# Editing a minibinder against a Bacillales GTP pyrophosphokinase

An arginine on a loop stands out at this site, a long, charged side chain beside a stretch of valines, leucines and isoleucines. The target is GTP pyrophosphokinase from Bacillales, possibly just one domain of it, and the binder is an 82-residue miniprotein. Every structure and binding effect described here is computed, and none is measured.

Target sequence: VRIVTSFIDDVYKLKEHIEQREDIRMIRVKDYIQDPKMSGYKSLHLIVETQVILSNEIIWVPAEIQIRTSAMDFWASTEHKLNYKYQGETIPEDAQQQLIELAKASSLMDKEMSRLRTKLLAN

Starting binder: LEVTMRVRPDGDGRYLEVDVVIRKSGTGPVVKITVEINIKEMKRFLGDDDDDDDDDDLDRKIEEVAITMALTFAEIVIPVLQ

Modelled complex:
């Protein structure tokens, strides 16, 4: 399950709401926003079991929930397309470093958008 | 509040996708939810008990699982959009 939000604060707000649901069992939290992958990838991953009520039965379905901002999602999909089109070779080290710098720019955008919303709502 | 939902197989038919877009009316913020279910893995999961299930029944259950999960997460998201 992938959930894309406009604001970084909403990512953690959703995590809190998920944690409070009785029909969801939290198994593990992988916070790649706090501790990004070496590639620069950022997202919040929740490993859960979700209760699904079907017509004839109730089941618990294992799921991975990925919660990210639009900026994180854009970076991830773009990085994937670049790696796919490089056709099975490891991308050059300088390109890897450029992707990391782009991930920092994406995080700055998320930070500034969150500050803007807070400023507007506080007034 | 505007909610749109779309159900489709992915391009190579390995996944069932449910896309939900939740928009606060007008110019409000948007949240997108994508549920992806691996059809083969889910058939294995749902049929693990005794292989008594019909394949057509399994396909119907997989769709029901995907839609139900999408609605559950839509319920979680709506209160966050303020």
């Amino acid at each position: 399950v992938r959930i894309v939000t406009s604001f970084i604060d909403d990512v953690y707000k959703l995590k809190e709401h998920i944690e409070q649901r009785e029909d969801i069992r939290m198994i593990r939290v992988k916070d790649y926003i706090q501790d990004p992958k070496m590639s620069g990838y950022k997202s919040l991953h929740l490993i859960v079991e979700t209760q699904v009520i079907l017509s004839n039965e109730i089941i618990w379905v294992p799921a991975e929930i990925q919660i990210r901002t639009s900026a994180m999602d854009f970076w991830a999909s773009t990085e994937h397309k670049l790696n796919y089109k490089y056709q099975g070779e490891t991308i050059p080290e300088d390109a890897q470093q450029q992707l990391i710098e782009l991930a920092k720019a994406s995080s700055l955008m998320d930070k500034e958008m969150s500050r803007l919303r807070t400023k507007l709502l506080a007034n | 509040l505007e909610v749109t939902m779309r159900v489709r197989p992915d391009g190579d038919g390995r996944y069932l996708e449910v896309d939900v877009v939740i928009r606060k009316s007008g110019t409000g913020p948007v949240v997108k939810i994508t549920v992806e279910i691996n059809i083969k893995e889910m058939k294995r999961f749902l049929g693990d008990d005794d292989d008594d299930d019909d394949d057509d029944d399994l396909d119907r259950k997989i769709e029901e699982v995907a839609i139900t999960m999408a609605l559950t997460f839509a319920e979680i998201v709506i209160p966050v959009l303020q």

At the start, the binder's third strand pairs with the target's first strand through backbone hydrogen bonds to R2 and V4. Its second helix runs across target L54, V52, I3 and L14, and passes that arginine, R21. Its first helix meets target V61 and P62. Each variant is made from the running best, initially this design, and compared with it. Edits always refer to the binder.

## K32R, I76K, V77Q

Predicted binding is much weaker with K32R, I76K and V77Q. Binder I76 lies against target I18 and R21. Lysine forms a salt bridge to target D23 but brings positive charge close to R21, and the E75 bridge to R21 disappears. Q77 puts a polar group against hydrophobic target L14. Either mismatch could contribute, while R32 keeps the strand pairing.

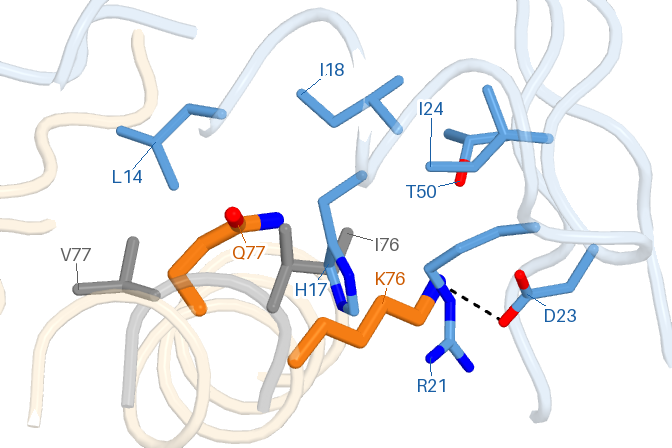
I76K and V77Q near target L14, I18, R21 and D23, with old side chains gray, new ones orange and target residues blue. These views use one predicted model apiece and draw its polar contacts as dashes; the description keeps to bonds found in a majority of the models.

## I33L, T34G, I76Y

Together, I33L, T34G and I76Y are predicted to impair binding. Y76 hydrogen-bonds to target D23 but leaves I18, and the E75 bridge is lost again. L33 and G34 keep their strand contacts, although glycine may make the strand less stable.

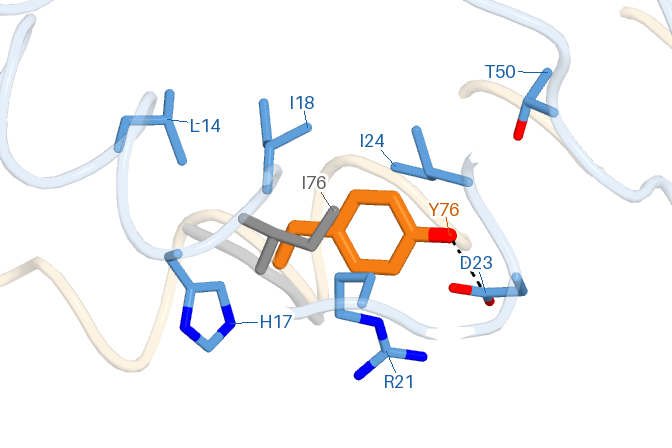
I76Y beside target H17, I18, R21, D23 and I24.

## F45K, E75I, I76V

F45K, E75I and I76V leave predicted binding essentially unchanged. K45 gives up phenylalanine's packing against target V61 and P62, I75 cannot bridge to target R21, and V76 keeps R21 but loses I18. These contacts appear individually dispensable here.

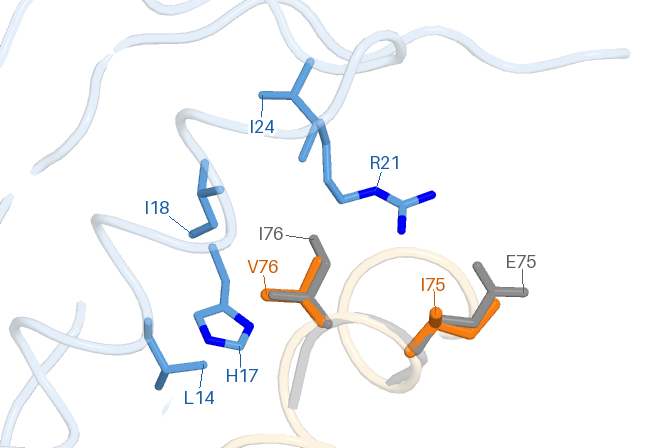
I76V and E75I near target H17, I18 and R21.

## K32L, M42L, E64D

The edits K32L, M42L and E64D are predicted to be harmless. Position 32 bonds to target V4 through its backbone, which leucine does equally well, and position 42 still only grazes target V61. The shorter D64 drops the hydrogen bonds to target S55, suggesting they contribute little.

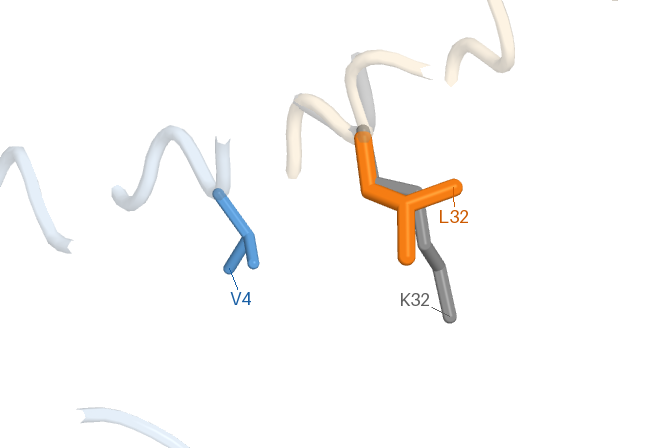
K32L opposite target V4.

## V35T, E36S, V65I, F73L

With V35T, E36S, V65I and F73L, predicted binding stays about level. Binder F73 fills a hydrophobic patch including target V1, I3, I18 and I65, whereas leucine reaches only V1. S36 loses the salt bridge to target R2, and T35 stays against V1. The binder's new I65 extends to target I59, perhaps compensating.

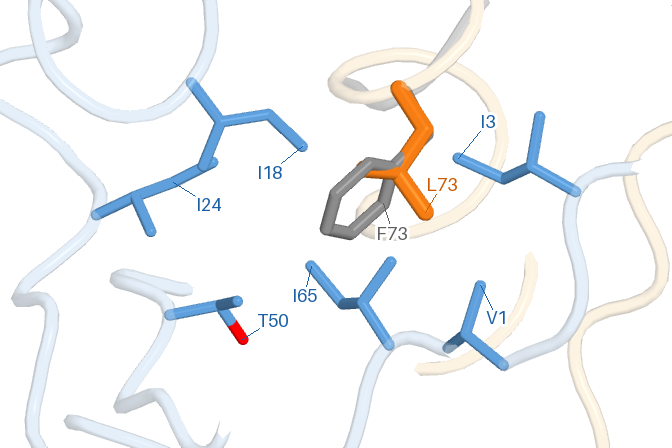
F73L among target V1, I3, I18, I24, T50 and I65.

## F73S, E75R, I76S, V77L

Predicted binding is reduced by F73S, E75R, I76S and V77L. S73 hardly reaches the hydrophobic patch, S76 trades packing for a hydrogen bond to target R21, and R75 cannot bridge to another arginine. L77 adds contact with target I3, but probably cannot replace the nonpolar surface the serines remove.

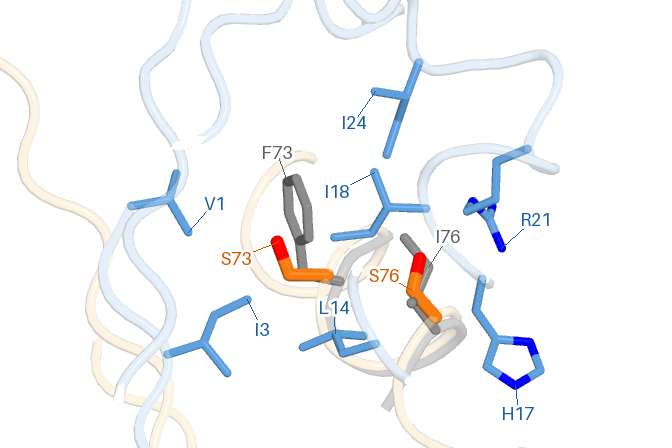
F73S and I76S facing target V1, I3, I18 and R21.

## T68L, E75D, I76M, P79E

T68L, E75D, I76M and P79E make little difference to predicted binding. L68 still covers target V52, and M76 keeps target I18 and R21 while adding H17, so the helix retains its hydrophobic face. Neither D75 nor E79 finds a lasting partner. The starting design remains the running best.

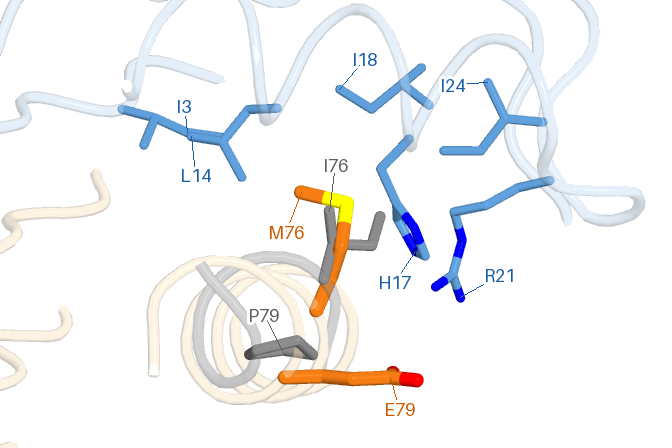
I76M and P79E near target H17, I18 and R21.

## P9R, V31A, F73M, P79E

Predicted binding is stronger with P9R, V31A, F73M and P79E, and this becomes the running best. M73 contacts less of the patch than phenylalanine but holds target V1, I3 and I65. Binder V65 and M69 now reach target V61, and V77 reaches I3, so flexible methionine may let the helix settle differently. E79 hydrogen-bonds to target H17, though the same edit brought no evident gain in the previous combination. R9 is off the interface and A31 only brushes it.

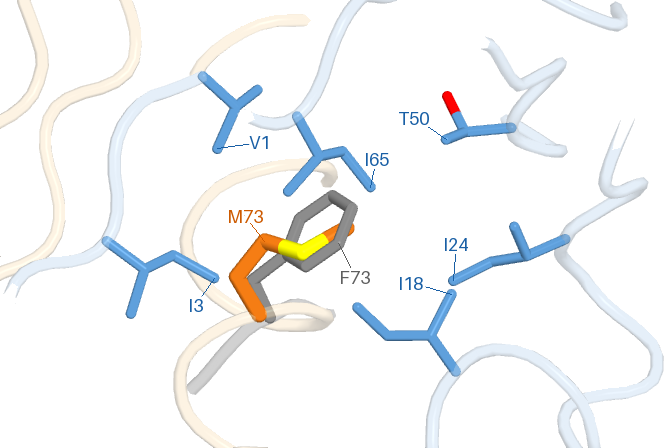
F73M in the patch around target V1, I3 and I65.

## V30W, F45Y, K61R

Adding V30W, F45Y and K61R is predicted to be neutral. Y45 preserves the ring's packing against target V61 and P62 and adds a hydrogen bond to the W60 backbone. W30 makes a backbone bond to target S6, and R61 exchanges contact with target L54 for a salt bridge to E57. The new bonds bring no clear gain.

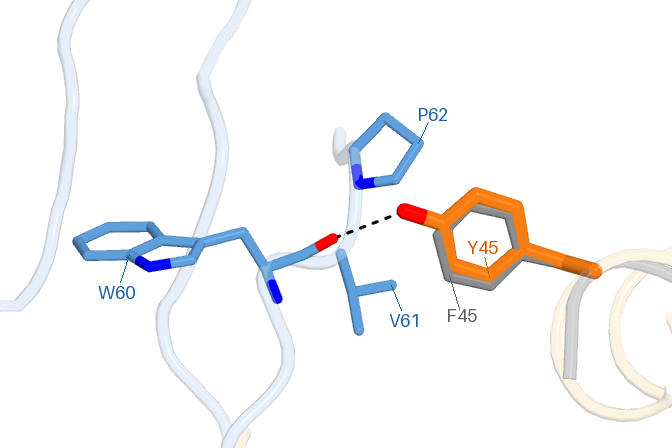
F45Y beside target W60, V61 and P62.

## D12G, D49L, E64A

D12G, D49L and E64A are predicted to improve binding and are carried forward. Binder D49 has no stable target contact, whereas leucine extends the first helix's hydrophobic face to target I59. A64 replaces a glutamate lying against target L54 with a methyl group that just brushes it. Both may help by removing charge near nonpolar surface. G12 sits in a loop without target contact.

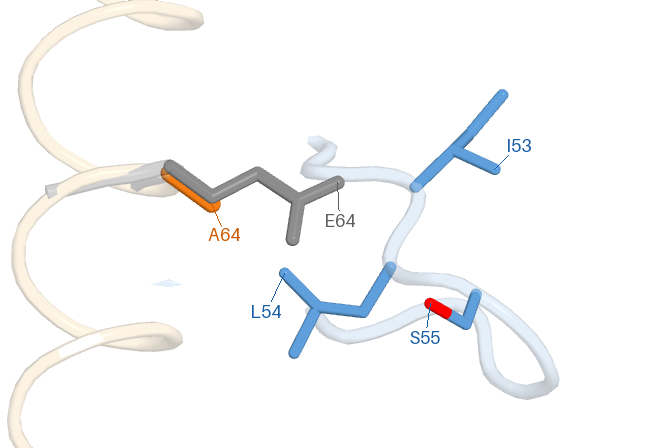
E64A next to target I53, L54 and S55.

## A31V, I33Y, K61Y, A64V

A large drop in predicted binding follows A31V, I33Y, K61Y and A64V. Y61 stays against target L54 but loses lysine's salt bridge to E57. Y33 still contacts target I3, yet binder V77 loses I3 and M73 loses V1, as though the bulky ring displaces the helix. V31 remains marginal, and V64 gains contact with L54.

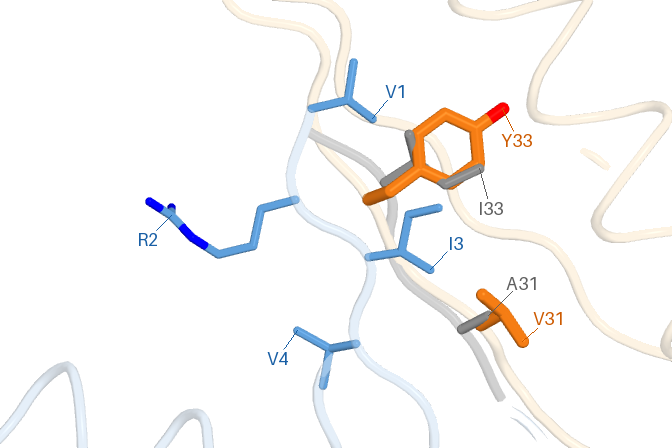
I33Y and A31V along target V1, R2, I3 and V4.

## V30H, M73I, I76V, V80R

The combination V30H, M73I, I76V and V80R is predicted to be very harmful. I73 no longer reaches target I65. R80 bridges to target D10, but places a charge by hydrophobic L14 and near positive R117. These are likelier causes than H30, which stays peripheral, or I76V, which was tolerated earlier.

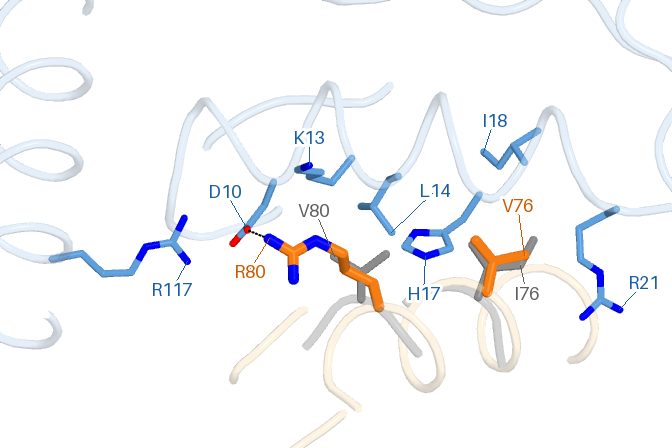
V80R and I76V near target D10, L14, H17, R21 and R117.

## V30Y, K32Y, M69Y, E79Y

Predicted binding scarcely moves with V30Y, K32Y, M69Y and E79Y. Y69 spreads across target V1, T50, V61 and A63 and adds hydrogen bonds, while binder M73 loses V1. Y32 adds packing against target V4, Y79 rests against H17 instead of hydrogen-bonding to it, and Y30 stays peripheral. More contact need not mean stronger predicted binding.

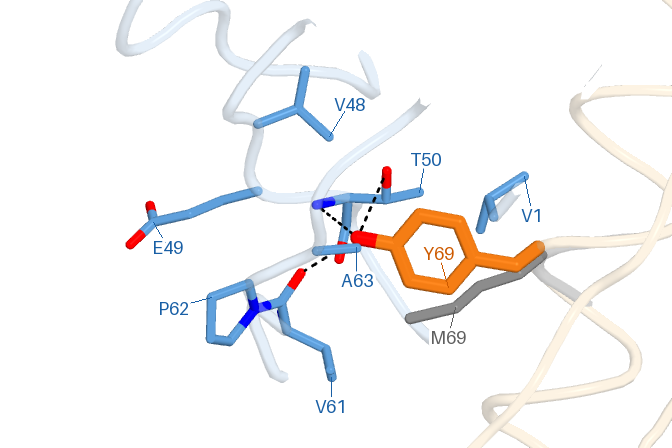
M69Y among target V1, T50, V61 and A63.

## E36P, L71R

E36P and L71R are predicted to be helpful, giving a new running best. Neither old side chain has a persistent target contact at this stage. P36 only skims target V1, and R71 has no partner, so the contacts do not explain the gain. Proline might stiffen the end of the pairing strand.

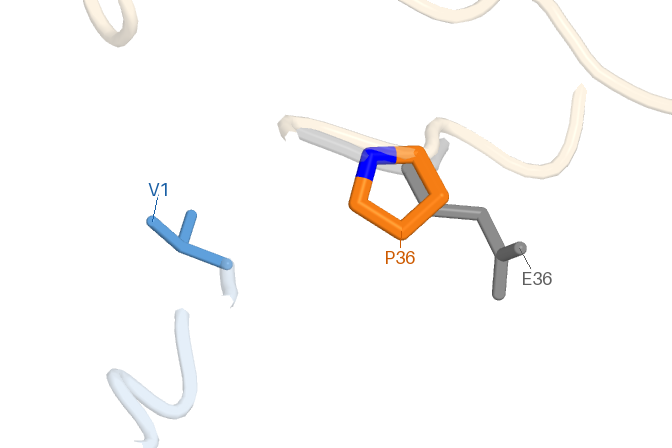
E36P beside target V1.

## I33M, P36T, T68E, E79I

Predicted binding is weaker after I33M, P36T, T68E and E79I. M33 keeps target I3, but binder M73 loses it. E68 sets a charge against hydrophobic target V52, I79 cannot hydrogen-bond to target H17, and T36 loses the slight contact with V1. The cost could be shared among them.

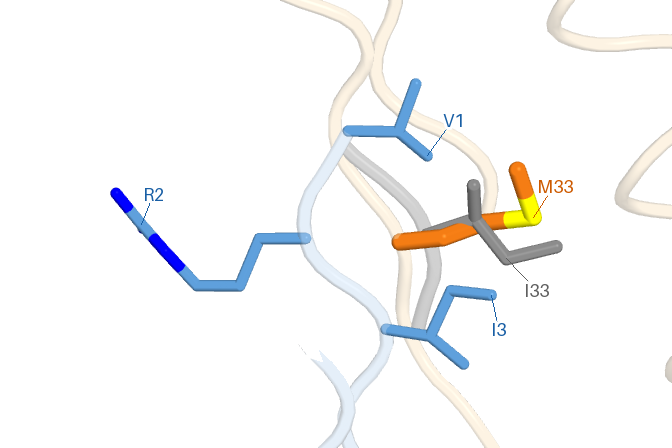
I33M facing target V1, R2 and I3.

## I33Y, K61Y

On their own, I33Y and K61Y are predicted to impair binding severely, so this pair may also explain the earlier drop with A31V and A64V. The salt bridge to target E57 goes, as do the backbone bonds to target R2, V4 and S6. Tyrosine at 33 plausibly pries the strands apart, though the two edits are never separated.

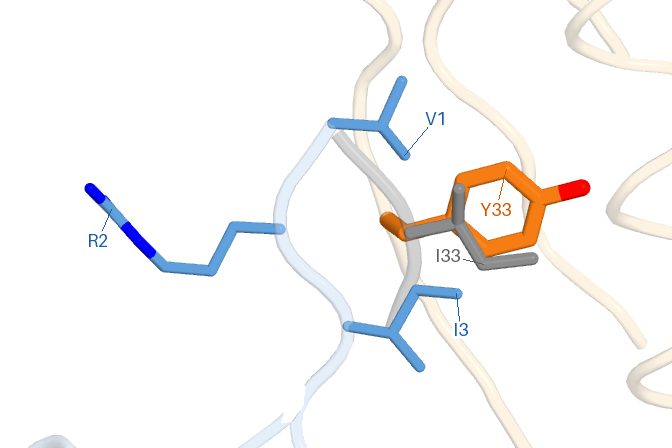
I33Y against target V1, R2 and I3.

## P36V, L46K, K61E, A64L

P36V, L46K, K61E and A64L greatly reduce predicted binding. E61 reverses the charge that paired with target E57 and largely withdraws from L54. K46 takes over both contacts without rescuing the variant. L64 adds bulk against L54, and V36 removes the proline, so charge reversal is only one candidate.

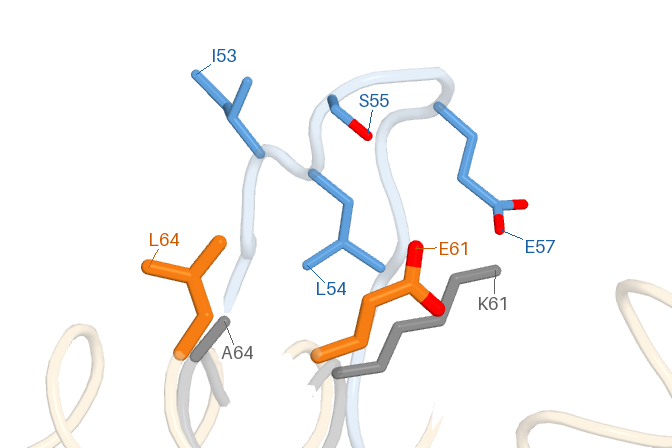
K61E and A64L near target L54, S55 and E57.

## What this target wants from a binder

The best design overall carries P9R, D12G, V31A, E36P, D49L, E64A, L71R, F73M and P79E. Its predicted binding is much stronger than the start's, and its interface is modelled with confidence.

Final binder: LEVTMRVRRDGGGRYLEVDVVIRKSGTGPVAKITVPINIKEMKRFLGDLDDDDDDDDLDRKIEAVAITMARTMAEIVIEVLQ

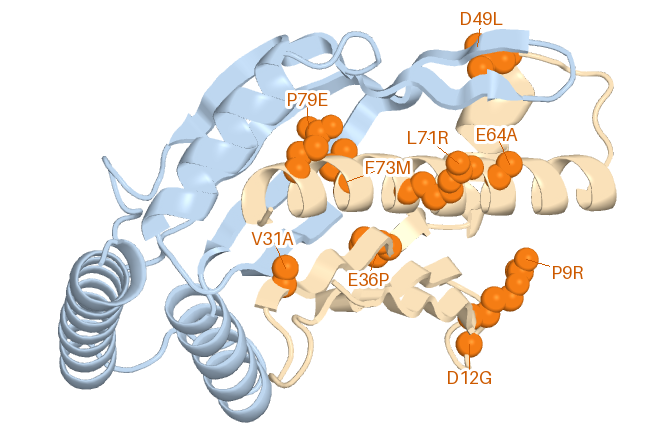
The final complex, with the target pale blue, the binder pale orange and side chains that differ from the start as orange spheres.

Because edits always come in groups, preferences at single positions are inferences. The predictions favor intact backbone pairing of binder positions 32 and 34 with target V4 and R2. Position 32 tolerates varied side chains, but 33 appears to need isoleucine against target I3: every variant replacing it fares worse, especially with tyrosine.

Along the second helix, they favor hydrophobic side chains: methionine at 73 for target V1, I3 and I65, isoleucine or methionine at 76 for I18 and R21, and valines at 77 and 80 for L14. Position 68 suits an uncharged residue over target V52, and 64 a small one beside L54. On the first helix, leucine at 49 covers target I59.

At the margins, the predictions favor lysine or arginine at 61 for target E57 and retain proline at 36, while the glutamates at 75 and 79 seem more replaceable. They argue against bulk at 33, losing the positive charge at 61, small polar residues in the hydrophobic patch, and positive charges at 76 or 80, even when those form new salt bridges.